The target is the ATP synthase epsilon chain from Clostridiaceae.

Target sequence: MATKFRLQVITPNKAFLDEEVEKAVIRTTQGDIAILHDHIALVAPLKIGQFTVINSKNKRFATIAGGFVHVDLDKTVVITEAAEWQEEIDLERAVEAKKRAEERLEKRRMEVDTLRAEMSLQRALNRIELAEKK

Starting nanobody (VHH), numbered sequentially along the chain: QVQLVESGGGLVQPGGSLRLSCAASRSLSSFYGTGWYRQAPGKERESVASHWMYDVTFYADSVKGRFTISRDNAKNTVYLQMNSLKPEDTAVYYCTTYDGPYSEQSWGQGTQVTVSS

All structures and binding effects described here are computed, not measured in a laboratory.

The first variant carries Y32D/Y102W, and its predicted binding worsens sharply. In the starting design, which serves as the template, Y32 in CDR1 rests against target G67 and F68, and Y102 in CDR3 against target T29 and M119. The variant cannot be placed reliably on the target, and the effects of the small acidic residue and the larger ring cannot be separated.

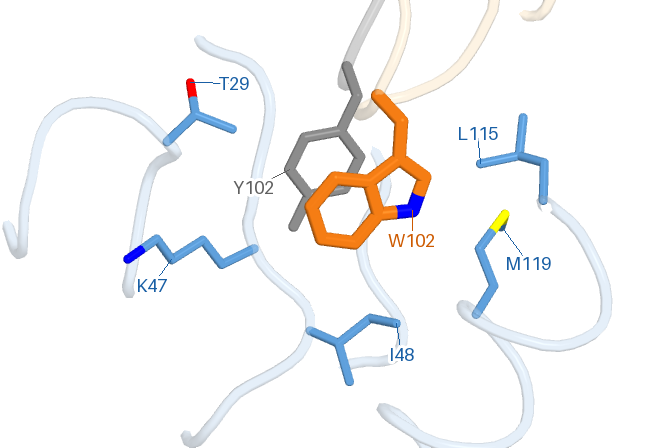
Y102W is shown with the old side chain in gray, the new one in orange, and target T29, K47, I48, L115 and M119 in blue. Only one of the repeated predictions is pictured each time, with dashes for its possible hydrogen bonds; the text goes by what most predictions agree on, which may be fewer bonds.

If S103A is made in CDR3, predicted binding drops steeply. Binder S103 has no persistent target contact in the template, yet removing its hydroxyl leaves no dependable binding mode. The contacts do not explain this loss.

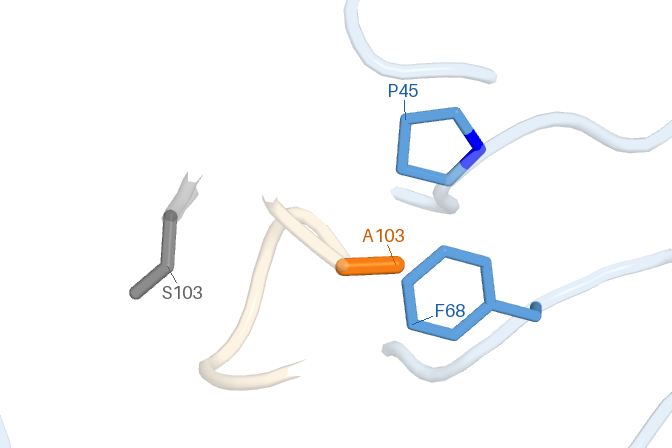
S103A is overlaid on the template's pose beside target P45 and F68.

Once Y32R/Y102R is introduced, the modelled interaction strengthens greatly. The binder shifts, and R32 lies against target P12 and I79 while forming a salt bridge with E81. Binder R102 only grazes target L115 and M119. In CDR2, S50 and W52 gain hydrogen bonds to target H70 and M53 meets target I10, while Y54 loses packing against target T11, P12 and I79. This comparison alone credits neither substitution, and the pair is carried forward in the new template.

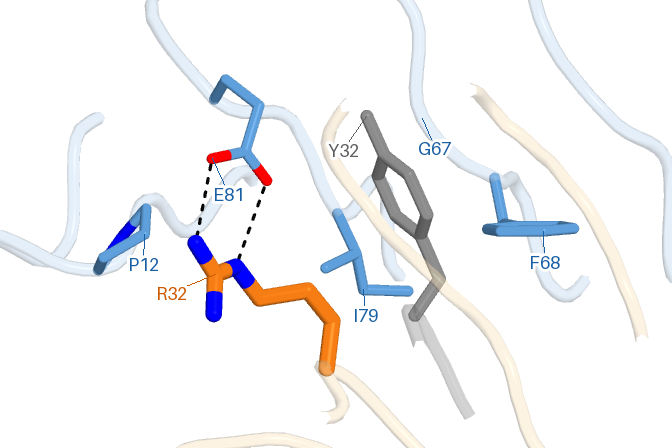
Y32R is shown with target P12, G67, F68, I79 and E81.

On this template, S103A is predicted to harm binding. Binder S103 now hydrogen-bonds to the backbone of target L46 and G67, whereas alanine keeps only the packing against G67. The missing hydroxyl probably accounts for the loss, and serine is retained.

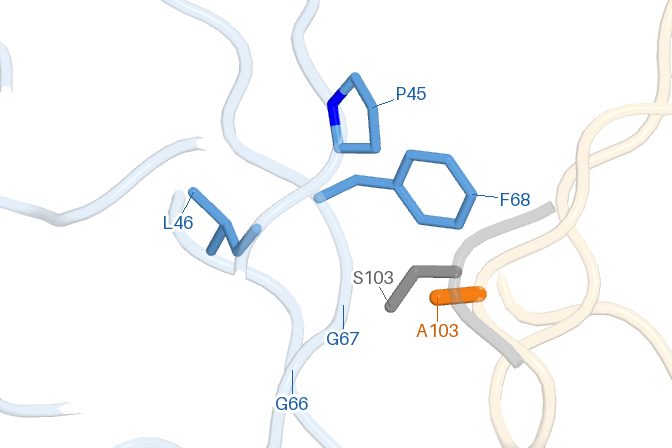
S103A is shown with target P45, L46, G66, G67 and F68.

Next is the reversion R32Y, for which predicted binding improves. Tyrosine gives up the salt bridge but hydrogen-bonds to both the side chain and backbone of target E81, and lies against G67, I79 and T80. Its ring may suit this largely nonpolar patch better than arginine does. The variant becomes the template. It differs from the start only by Y102R, which therefore accounts for the gain so far, although the sparse contacts of R102 do not reveal why.

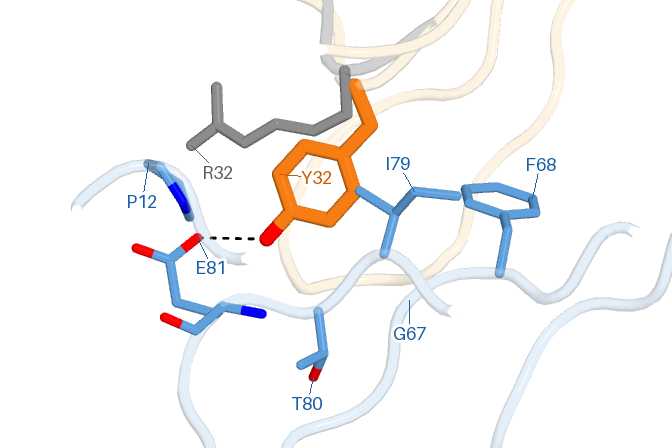
R32Y is shown with target P12, G67, F68, I79, T80 and E81.

If V56P/T57P/F58Y/D99R is made, computed binding falls far, and no credible complex emerges. In the template's CDR2, V56 touches target V77, the T57 backbone hydrogen-bonds to target K75, and F58 spans target H70, D72 and K75 through V77. D99 in CDR3 merely brushes target F68. Consecutive prolines could distort the bonded backbone, but their effect is not isolated.

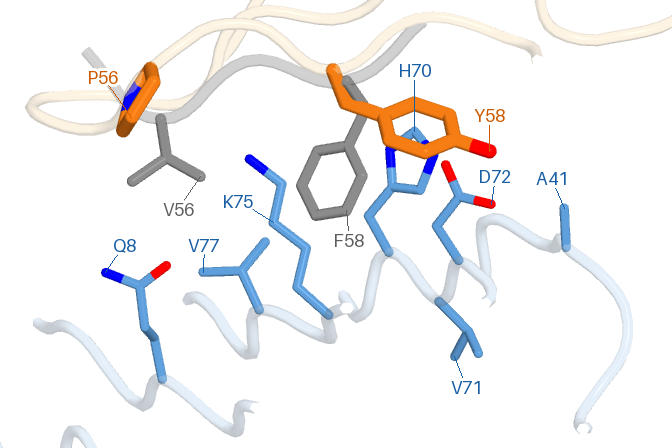
F58Y and V56P are overlaid on the template's pose near target H70, D72, K75 and V77.

Once Y32E/Y54D/V56T/F58M is introduced, the predicted interaction weakens severely, leaving the binder's placement uncertain. Template Y54 contacts target I10 and K14 and hydrogen-bonds to the backbone of T11, P12 and K14. The variant removes this ring and those at 32 and 58, and puts a polar threonine where valine meets target V77. Lost packing and repulsion between binder E32 and target E81 are both plausible contributors.

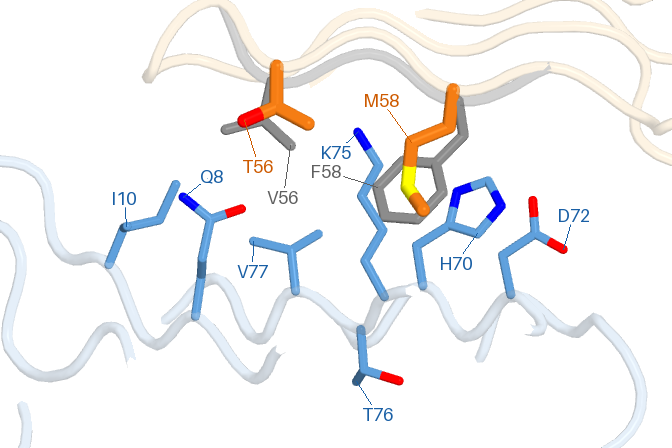
F58M and V56T are overlaid on the template's pose near target I10, H70, K75 and V77.

For binding to the target, Y54Q is predicted to be detrimental. Glutamine preserves contact with target I10 and hydrogen bonds to the T11 and K14 backbone, but loses the P12 bond and the K14 packing. Binder W52 and F58 also lose contact with target V77 and T76, respectively. A flexible side chain may support this loop less well than a ring.

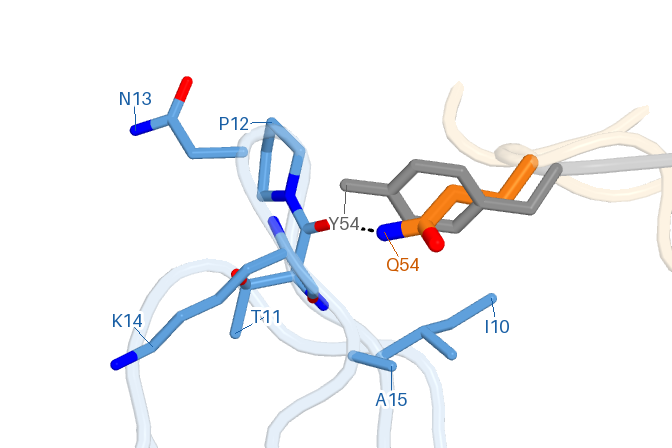
Y54Q is shown with target I10 through A15.

The next variant combines S50A/Y54H/V56I/Y98W, and modelled binding improves. Binder A50 loses the hydrogen bond to target H70. Binder H54 still lies against target I10 and K14, but bonds only to the T11 backbone. The larger I56 reaches target I10 as well as V77, and W98 in CDR3 covers target V43 and F68, as tyrosine does. Fuller hydrophobic packing may outweigh the lost hydrogen bonds, though no substitution can be singled out. All four enter the template.

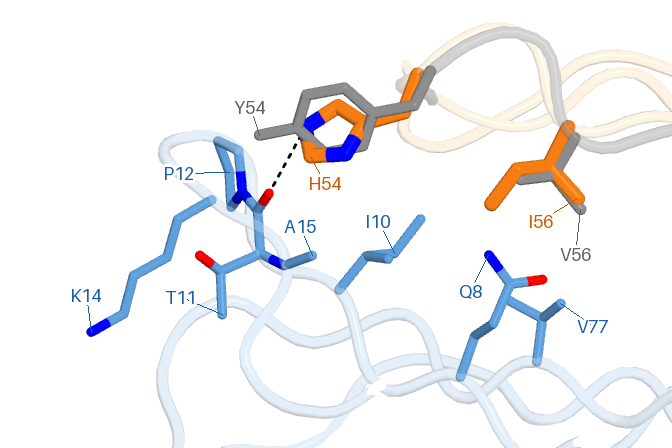
Y54H and V56I are shown with target residues including I10, T11, K14 and V77.

If E104V is made, expected binding stays about level. Glutamate and valine at this CDR3 position both only skim target F68, so the charge appears to matter little. The template keeps E104.

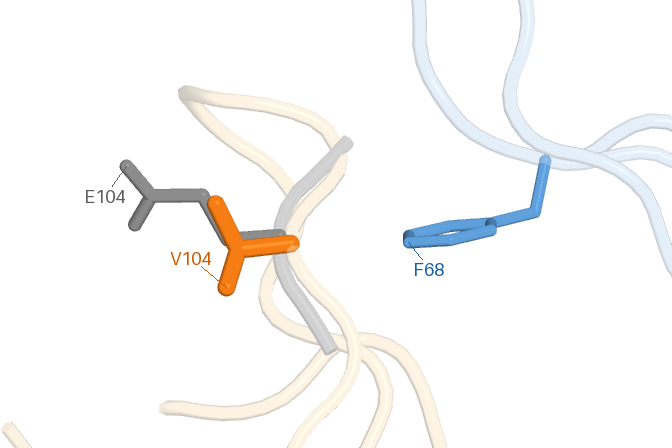
E104V is shown beside target F68.

Once Y32H/Y59I is introduced, the computed interaction weakens. Binder H32 contacts target I79 and hydrogen-bonds to E81, but loses G67, F68, T80 and the bond to the E81 backbone. Position 59 in CDR2 scarcely reaches target D72 with either residue. The smaller ring at 32 is thus the likelier cause, though it is not tested alone.

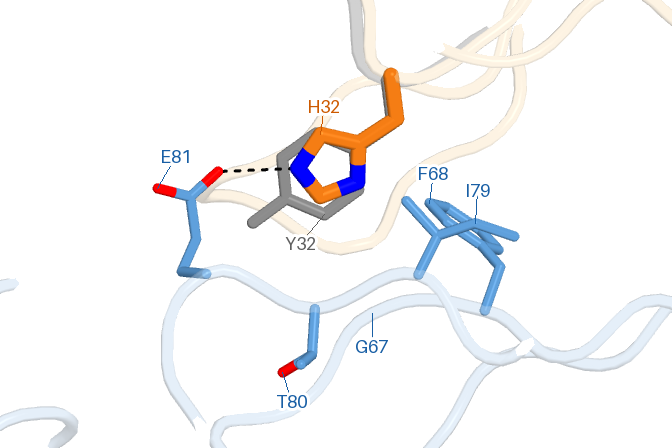
Y32H is shown with target G67, F68, I79, T80 and E81.

For predicted binding, W52Q is highly damaging. The template's tryptophan sits among target V43, F68, H70 and I79 and hydrogen-bonds to H70, whereas the variant has no well-defined placement. Glutamine can also donate a hydrogen bond, which suggests that the broad indole surface is what it fails to replace.

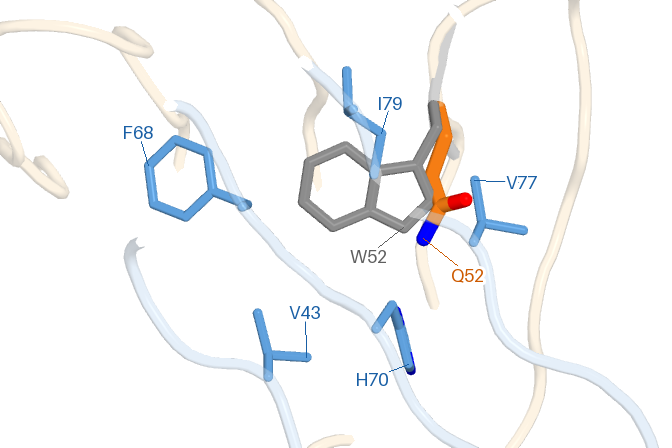
W52Q is overlaid on the template's pose with target V43, F68, H70, V77 and I79.

With G100H in CDR3, predicted binding roughly holds. Glycine's marginal contact with target G67 and F68 gives way to an equally marginal one between histidine and target E81. The added side chain seems to find little to engage, and the template is unchanged.

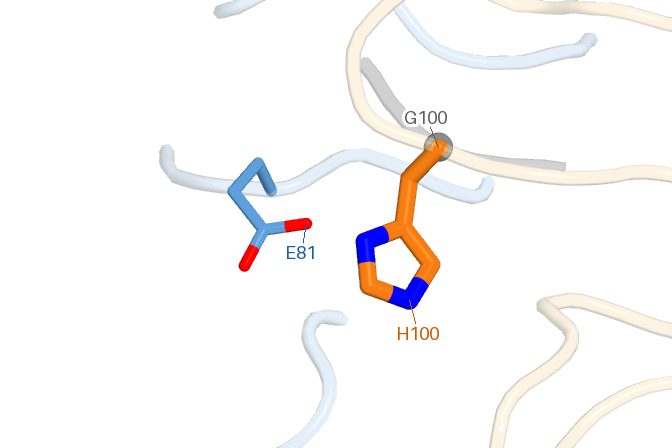
G100H is shown beside target E81.

If W52F/H54R/W98Y/R102G is made, modelled binding declines drastically, and no reliable arrangement is found. Binder F52 cannot hydrogen-bond to target H70, R54 brings positive charge near target K14, Y98 offers target V43 and F68 a smaller ring, and G102 lacks the side chain that meets target L115. Earlier templates accommodate Y98, so the other substitutions are likelier causes.

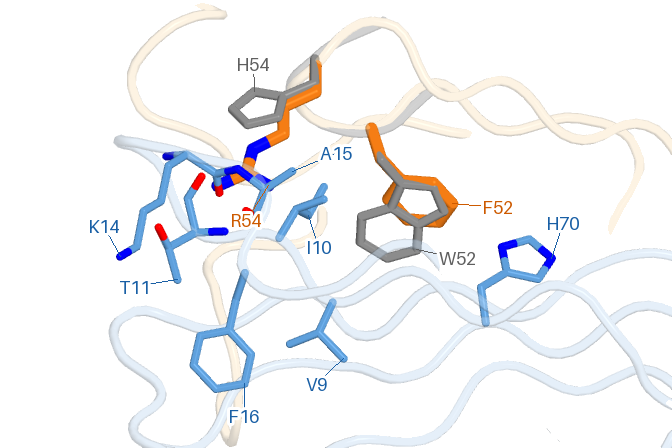
H54R and W52F are overlaid on the template's pose near target I10, T11, K14 and H70.

Once Y32M is introduced, the predicted interaction persists largely unaltered. Methionine forgoes the hydrogen bonds to target E81 but lies along G67, F68, I79, T80 and E81. Elsewhere, framework K64 gains a salt bridge to target D74, and binder H54 loses its packing with target K14. Covering the patch may matter more at position 32 than hydrogen bonding does. The template retains tyrosine.

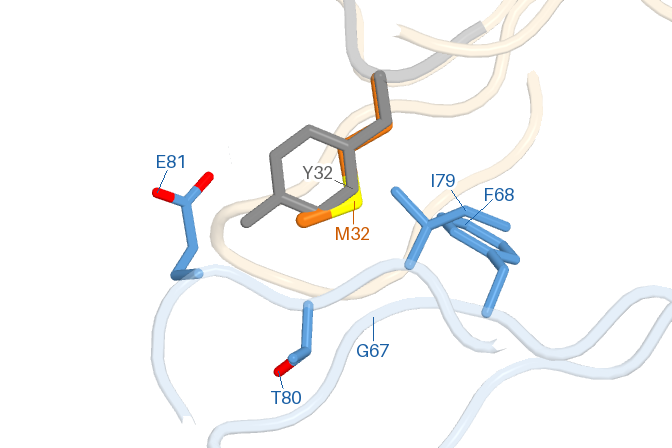
Y32M is shown with target G67, F68, I79, T80 and E81.

For computed binding, I56V/F58L is of little consequence. Binder V56 still reaches target I10 and V77, and L58 keeps target H70, K75 and V77, losing D72. Somewhat smaller hydrophobic residues apparently suffice, but they are not carried forward.

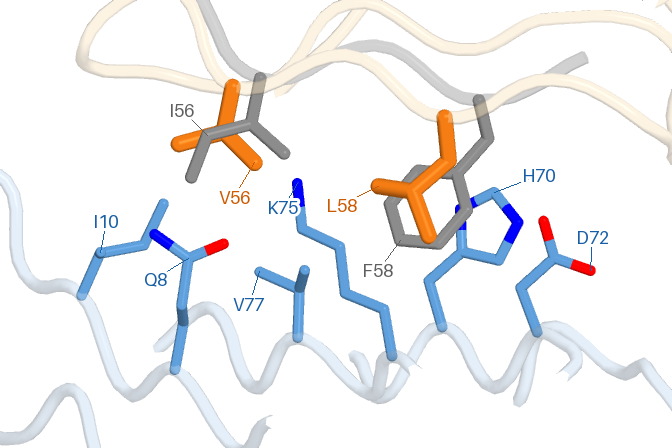
F58L and I56V are shown with target Q8, I10, H70, D72, K75 and V77.

The best design overall carries S50A/Y54H/V56I/Y98W/Y102R. Its interface is modelled with confidence, and it is predicted to bind far better than the start.

Final sequence: QVQLVESGGGLVQPGGSLRLSCAASRSLSSFYGTGWYRQAPGKERESVAAHWMHDITFYADSVKGRFTISRDNAKNTVYLQMNSLKPEDTAVYYCTTWDGPRSEQSWGQGTQVTVSS

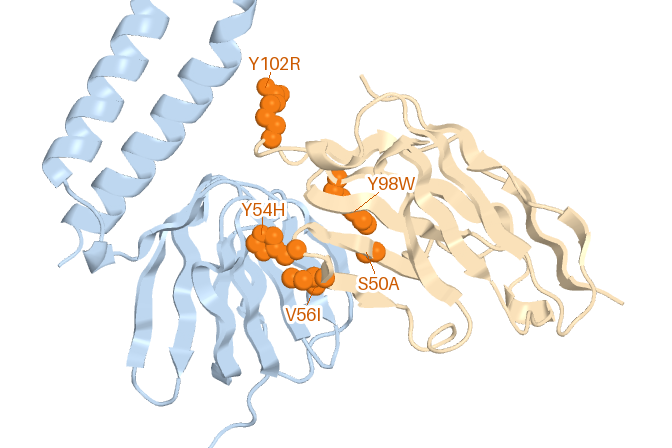
The final complex is shown with the target in pale blue, the binder in pale orange, and side chains that differ from the start as orange spheres.

The predictions favor a binder that covers the target's strand surface around I10, V43, F68, V77 and I79 with nonpolar side chains. On the binder, this means tryptophan at 52, tyrosine or methionine at 32, and hydrophobic residues at 56 and 58, supported by M53, the T57 backbone and rings at 54 and 98. They also favor arginine over tyrosine at 102, beside the helical target residue L115, and serine at 103 to bond the target backbone. Binder positions 100 and 104 tolerate the substitutions tried. Glutamine at 52 or 54, alanine at 103 and arginine at 32 are each disfavored, while acidic residues or histidine at 32 and prolines at 56 and 57 are suspect only from combined substitutions.